# Shaping a nanobody against a helix-turn-helix protein

The target was a helix-turn-helix protein from Oscillospiraceae.

Target sequence: MRAYLVELRKKHDLSQQDVADYVGISRQYYNAIENGIRQKKMDVTLITKFADLFKTSLQRICDAESEWQDENQ

Starting nanobody, numbered sequentially along the chain: QVQLQESGGGLVQPGGSLRLSCAASGSAVRIALLGWYRQPPGKQREWVATIFGNGFTNYADSVKGRFAISRDNAKNTVYLQMNDLKPEDTAVYYCNASRNGVNSWGQGTQVTVSS

Predicted structure:
């Protein structure tokens, strides 16, 4: 599970559907991303959209994703 | 499923202001992700601003601090307040509703910023 995505989403009071609609994917695909099933190597375009959506830096998202990758390899 | 109609475009001088309106209707309009896009002459359509059902907003860097998106749920209307307009803001502005990967678009309203 990508806990950092769940935490950022809930911090902004957004549903999974809200995030999925923003980034242009299905809610089911986004749920799989949150659960670590899809995007095992996260696309740069998604990282950029998450940073924009959650009003945080690209570096913050990249660091969180790198930590997740280190824990799930 | 969502019908959108834009209004409020026109000709304005640099530094001026305009308020765009988008009347939204349909079975899911209250829960749809609503936004504004624009298509400058000879360019691709680009994202401008988004407003979520809970009122959270996000903006493109090029309009941040100058444009404000809002919604009136009672009227099912989304607005774009555009301040400090520049010639680069000249475009056809489109209202957008997105739900479950399905996008609905209005027909557009022309905004021209020229001295």
């Amino acid at each position: 599970m990508r806990a950092y995505l769940v935490e950022l989403r809930k911090k902004h009071d957004l549903s999974q559907q809200d995030v999925a609609d923003y980034v242009g994917i299905s809610r089911q695909y986004y749920n799989a991303i949150e659960n670590g099933i899809r995007q095992k190597k996260m696309d740069v375009t998604l990282i950029t959209k998450f940073a924009d959506l959650f009003k945080t830096s690209l570096q913050r998202i990249c660091d969180a994703e790198s930590e997740w990758q280190d824990e799930n390899q | 499923q969502v019908q959108l109609q834009e209004s409020g475009g026109g000709l304005v001088q640099p530094g001026g202001s305009l308020r765009l309106s988008c009347a939204a209707s349909g079975s899911a309009v209250r829960i749809a992700l609503l936004g504004w896009y624009r298509q400058p002459p000879g360019k691709q359509r680009e994202w401008v601003a988004t407003i979520f059902g809970n009122g959270f907003t996000n903006y493109a860097d090029s309009v941040k601090g100058r444009f404000a998106i809002s919604r009136d749920n009672a009227k099912n209307t989304v607005y774009l307040q555009m301040n400090d307009l520049k010639p680069e803001d000249t475009a056809v502005y489109y209202c957008n509703a997105s739900r479950n990967g399905v996008n609905s678009w209005g027909q557009g309203t022309q905004v021209t910023v020229s001295s």

Every structure and outcome here came from a computational prediction, and none was measured in an experiment.

## CDR2 and its neighbors

The first design introduced T57I/N58V in CDR2. The starting nanobody had no reliable pose, so the old residues had no contacts to assign. The modelled interface improved, and this became the working design. Binder I57 hydrogen-bonded through its backbone to target K55, while V58 rested against target L53, a plausible hydrophobic match.

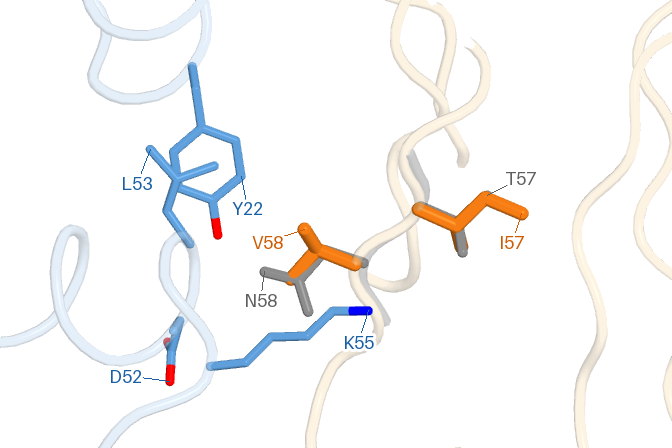
T57I/N58V near target Y22, L53 and K55, with old side chains gray, new ones orange and target residues blue. In every panel, a dashed line is a polar contact in that particular model; the text counts only contacts that most of the models share.

Next came L33I/T50F/R99I. Binder L33 had lain against target D21 and Y22, T50 against Y22, and R99 had grazed D21. The modelled interface deteriorated sharply, leaving no dependable pose, and the substitutions were dropped. A phenyl ring at 50 may have crowded Y22, though any of the three could have been responsible.

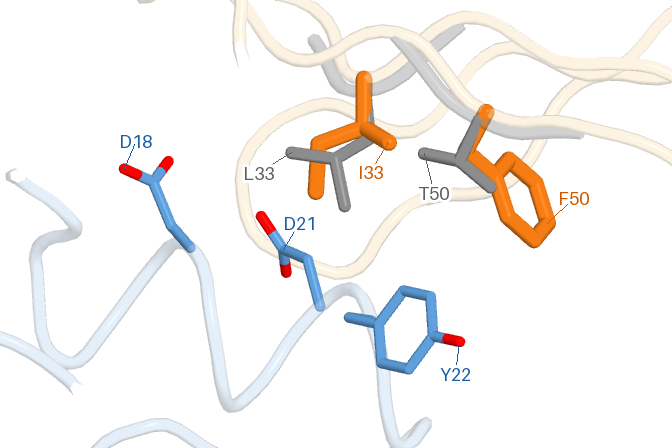
L33I/T50F beside target D18, D21 and Y22.

F56Y/S98A changed a ring that met target H12, L14 and K55, and a serine that brushed D21. The modelled interface improved greatly, and both were kept. Y56 retained those neighbors, added packing against L53, and hydrogen-bonded to H12 and the L53 backbone. A98 still only skimmed D21. The added hydroxyl was the likelier explanation, since it offered hydrogen bonding without sacrificing the ring, but it was not tested alone.

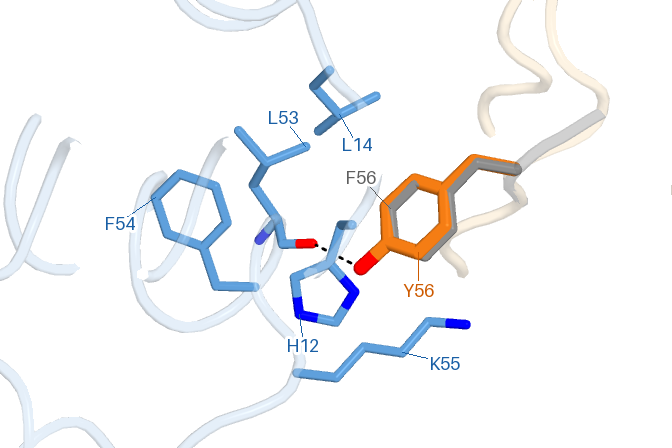
F56Y among target H12, L14, L53 and K55.

## Around the target's Y22

T50S/F52L trimmed two residues touching target Y22, of which F52 also reached L14, D18 and L53. A steep deterioration of the modelled interface followed, with no trustworthy pose, so the working design stood. Losing a methyl group and an aromatic ring probably left this largely hydrophobic patch underfilled.

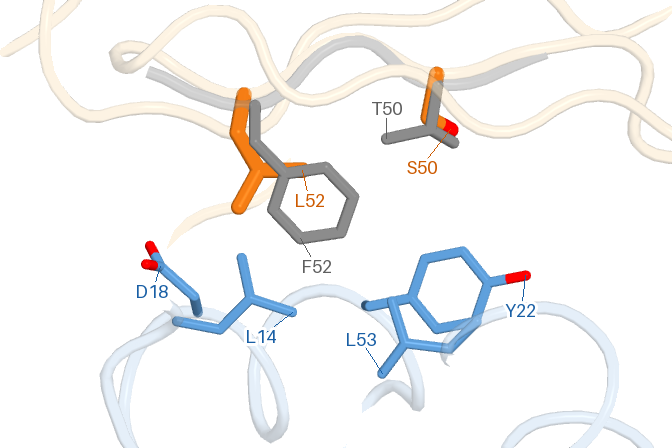
T50S/F52L facing target L14, D18, Y22 and L53.

In L33T/N54S/R99E, the leucine had covered target D21 and Y22, the asparagine had hydrogen-bonded to the D13 backbone, and the arginine had just reached D21. The modelled interface deteriorated badly and could not be placed with confidence. Shorter side chains at 33 and 54 may have missed their partners, and glutamate near D21 could have added repulsion.

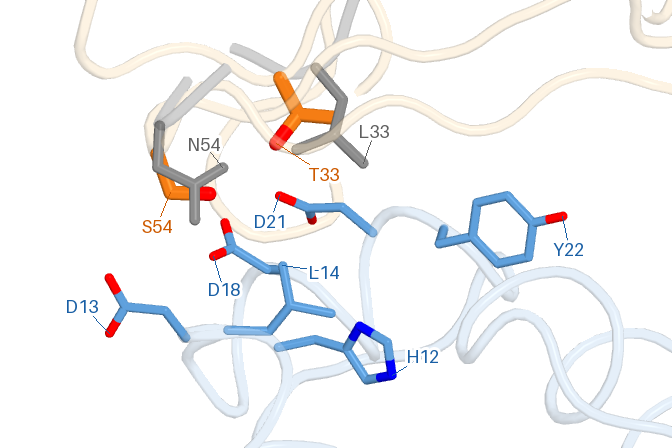
L33T/N54S near target D13, D21 and Y22.

L33F/I57L altered the leucine over target D21 and Y22 and the isoleucine whose backbone bonded to K55. Here the modelled interface deteriorated severely, and the pose became uncertain. Leucine could in principle supply the same backbone bond, which made a shape mismatch at 33 the more tempting explanation.

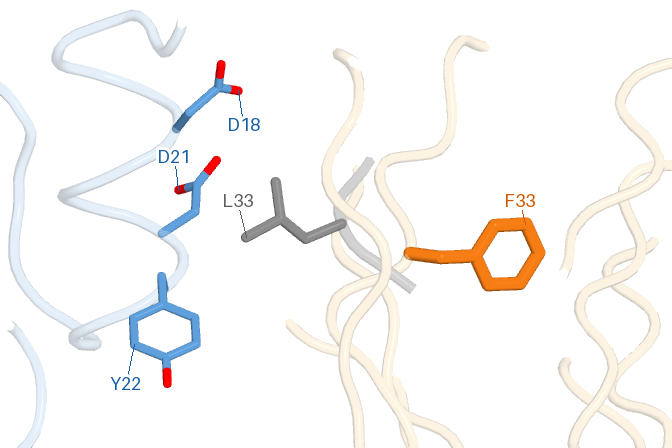
L33F beside target D18, D21 and Y22.

## Across the CDR loops

N54F/Y56P/V58G replaced the binder's link to the target D13 backbone, its ring among H12, L14, L53 and K55, and its valine against Y22 and L53. The result was a major deterioration of the modelled interface, with no credible pose. Hydrogen-bonding groups and packing surface vanished together, and proline and glycine may also have reshaped the loop.

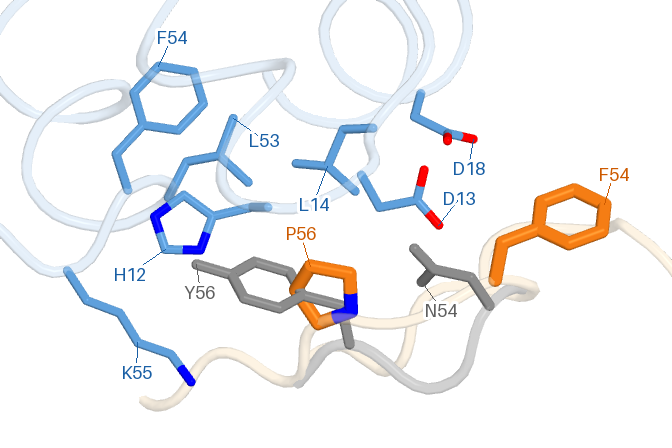
N54F/Y56P near target H12, D13, L53 and K55.

L33F/F52V/N100D touched all three loops. L33 and F52 had shared target Y22, while N100 had hydrogen-bonded to Q17 and, through its backbone, to D21. The modelled interface deteriorated heavily and lost its defined pose. Valine probably covered too little of F52's patch, and aspartate would have brought negative charge close to D21.

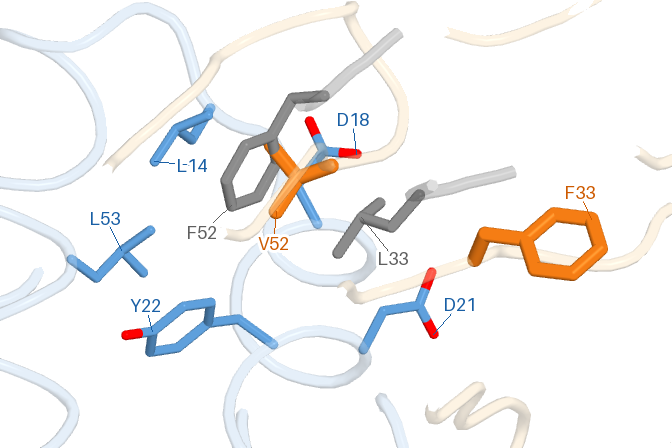
L33F/F52V facing target L14, D21, Y22 and L53.

With T50V/V58T/A98R, the residues replaced had touched target Y22 (T50), met Y22 and L53 (V58), and grazed D21 (A98). The modelled interface deteriorated greatly, although a pose survived. V50 and T58 still met Y22, but T58 traded L53 packing for a hydrogen bond to the D52 backbone. R98 lay against D21 and bonded to the Y22 backbone.

Elsewhere, binder W47 lost Y22, and G101 lost its backbone bond to D21. The new polar contacts apparently could not repay these losses, and the design was set aside.

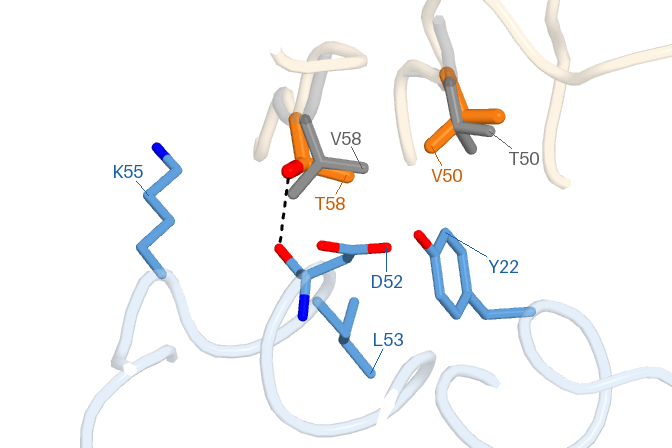
T50V/V58T near target Y22, D52 and L53.

Y56E/V58T changed both the tyrosine bonded to target H12 and the L53 backbone and the valine against Y22 and L53. Under this pair the modelled interface deteriorated drastically, giving no reliable pose. Both changes removed nonpolar surface next to L53, which likely outweighed any attraction between glutamate and target K55.

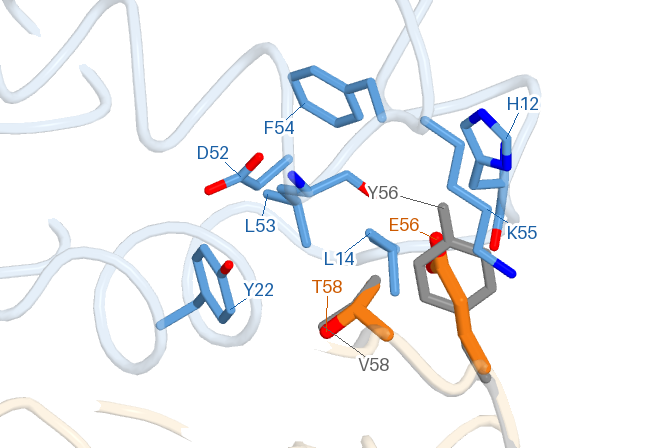
Y56E/V58T near target H12, Y22, L53 and K55.

F52N/N54K exchanged the ring spanning target L14, D18, Y22 and L53, plus the asparagine bonded to the D13 backbone. The modelled interface deteriorated steeply, and no clear placement emerged. A small amide was probably a poor substitute for the ring, while lysine may have been too long for the backbone bond.

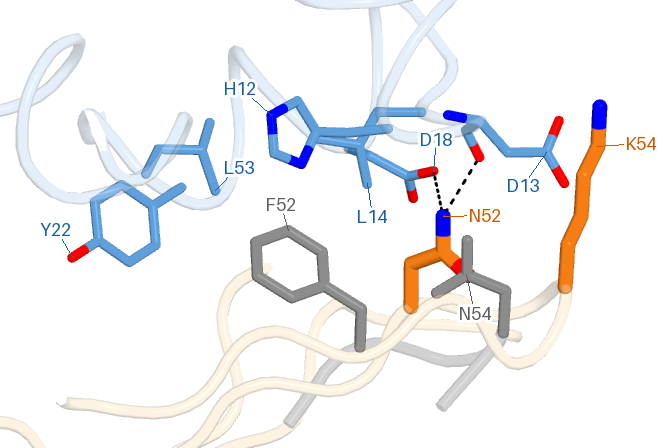
F52N/N54K near target D13, L14, Y22 and L53.

## The D21 side and the H12 side

A32T/L34M/N103H involved three binder residues without consistent target contacts. The modelled interface improved, making this the working design. T32 hydrogen-bonded to target D21 and H103 to its backbone, while M34 made no lasting contact. V58 gained packing against K55 and A98 against D21, though N100 lost its backbone bond to D21. Polar, mostly neutral partners seemed to suit this aspartate, but no single substitution could be credited.

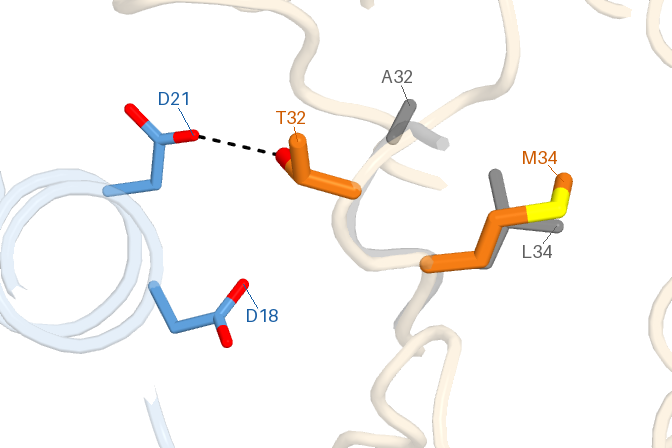
A32T/L34M near target D18 and D21.

L33I/Y56D altered the leucine on target D21 and Y22 and the tyrosine between H12 and L53. The modelled interface suffered a large deterioration, without a dependable pose. Aspartate was likely too short and polar to replace the ring, and isoleucine's earlier branching may have fitted poorly at 33.

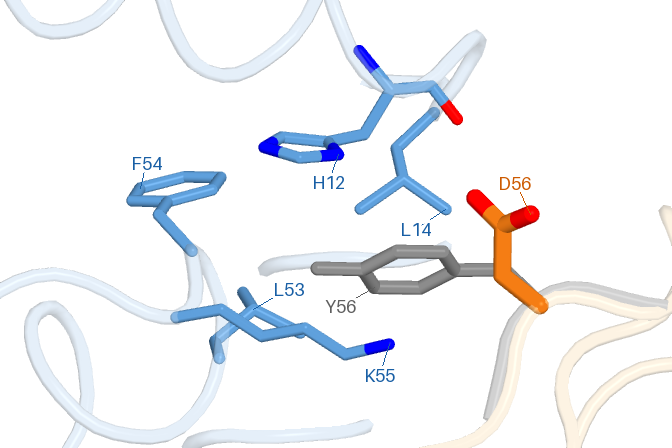
Y56D among target H12, L14, L53 and K55.

In CDR3, A98P/N100Y replaced an alanine nestled against target D21 and an asparagine that now only brushed Q17 and D21. The modelled interface deteriorated, so neither was kept. P98 scarcely reached D21, and Y100 found no stable partner. R99 moved against Q17 and D21, but T32 and G101 lost their bonds to D21, and W47 lost contact with D52. A shift in the loop could have explained these scattered changes.

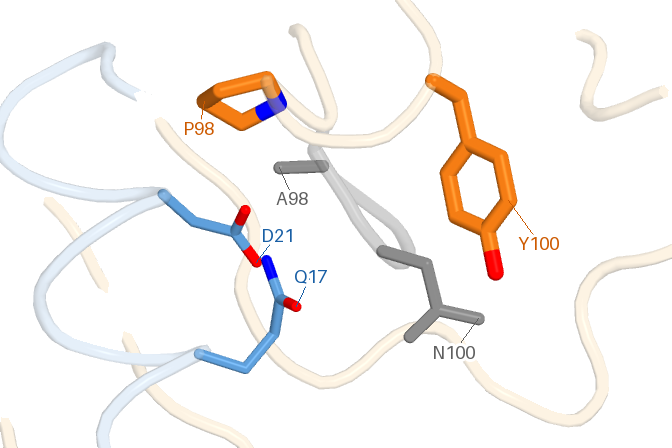
A98P/N100Y near target Q17 and D21.

L33F/N54R changed the leucine against target D21 and Y22 and the asparagine now bonded to the backbone of both H12 and D13. The modelled interface deteriorated sharply, leaving the pose unresolved. Both replacements were larger and may not have fitted, although L33F had appeared in earlier setbacks and obscured arginine's part.

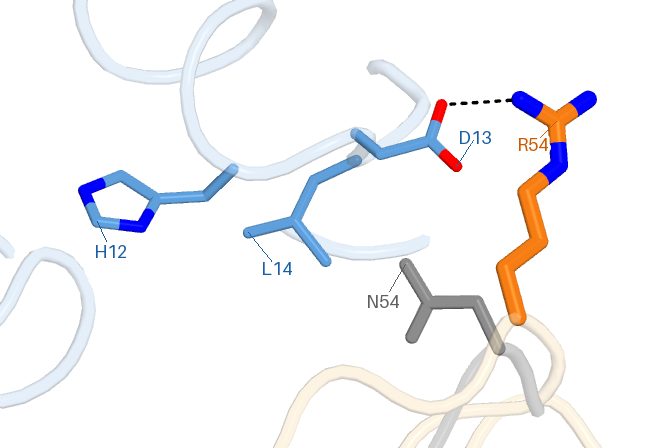
N54R beside target H12, D13 and L14.

## The periphery and the CDR2 face

R30G/R99Q removed two arginines, neither in sustained contact with the target at this stage. The modelled interface improved, and both substitutions were carried forward. G30 and Q99 made no regular contacts either, and G101 lost its backbone bond to target D21. The contacts did not explain the gain.

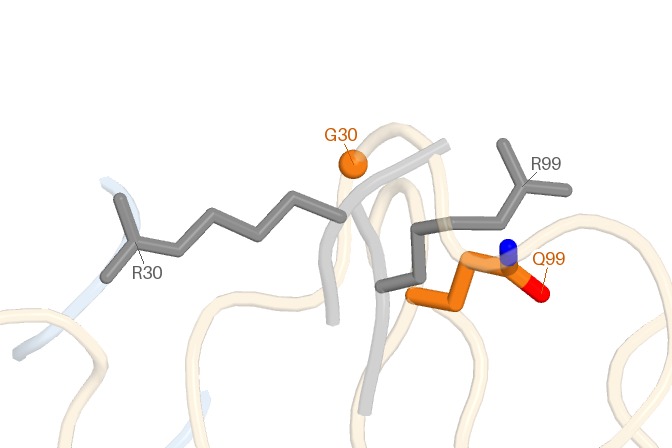
R30G/R99Q, with no target residue close enough to be drawn.

T50Y/Y56T put a ring at the position touching target Y22 and took one from the position facing H12, L14, L53 and K55. The modelled interface deteriorated greatly, with no convincing pose. Tyrosine may have crowded 50, while threonine's hydroxyl at 56 probably sat too near the backbone to reach the old partners.

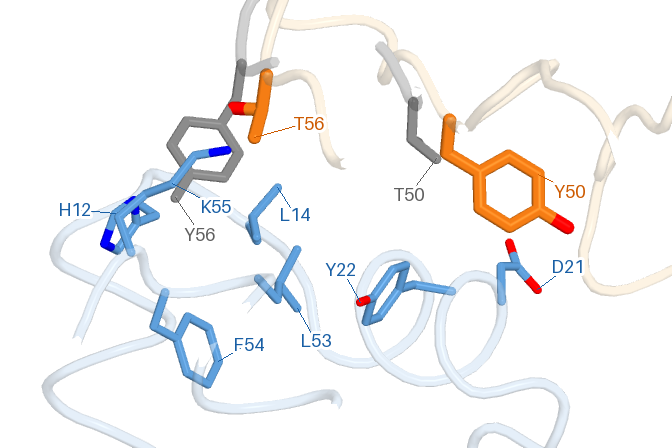
T50Y/Y56T near target H12, Y22, L53 and K55.

N54S/Y56K replaced the residues hydrogen-bonded to the target backbone at H12, D13 and L53. A severe deterioration of the modelled interface left no reliable pose. Serine may have lacked the reach, and lysine offered no flat ring while bringing positive charge near target K55.

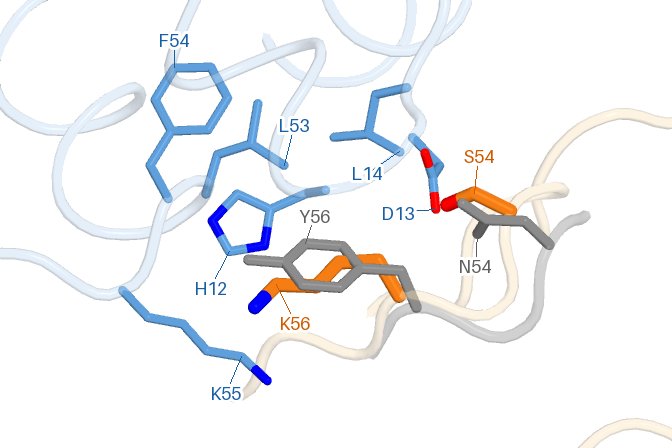
N54S/Y56K near target H12, D13, L53 and K55.

## What this target wants

The best design overall combined R30G/A32T/L34M/F56Y/T57I/N58V/S98A/R99Q/N103H. Its modelled interface was confidently placed and far better than that of the start.

Final sequence: QVQLQESGGGLVQPGGSLRLSCAASGSAVGITLMGWYRQPPGKQREWVATIFGNGYIVYADSVKGRFAISRDNAKNTVYLQMNDLKPEDTAVYYCNAAQNGVHSWGQGTQVTVSS

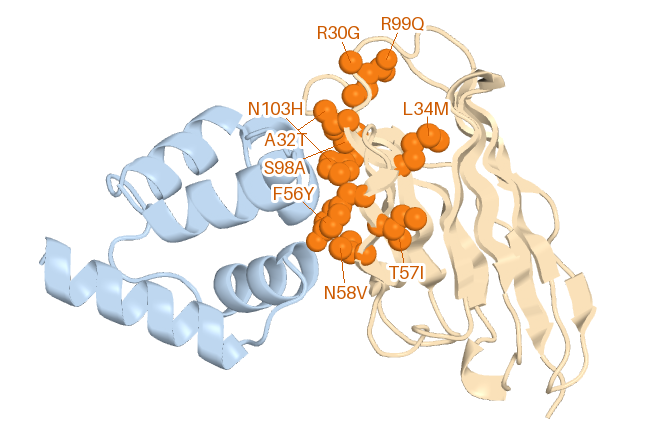
The final complex, with the target pale blue, the binder pale orange and side chains that differ from the start as orange spheres.

The predictions favored a hydrophobic center over target L14, Y22 and L53, built from aromatic F52 and Y56 with L33, T50, V58 and framework W47 alongside. Around it, they favored neutral hydrogen-bonding partners: binder Y56 for target H12 and the L53 backbone, N54 for the H12 and D13 backbone, and the I57 backbone for K55. Target D21 was best served by polar T32 and H103 beside a small A98.

The predictions disfavored losing the ring at binder 52 or 56, replacing L33, T50 or N54, putting glycine or threonine at 58, and placing arginine or proline at 98. Because every design carried several substitutions, these preferences were inferred from combinations, and whether any of these nanobodies really binds remains unknown.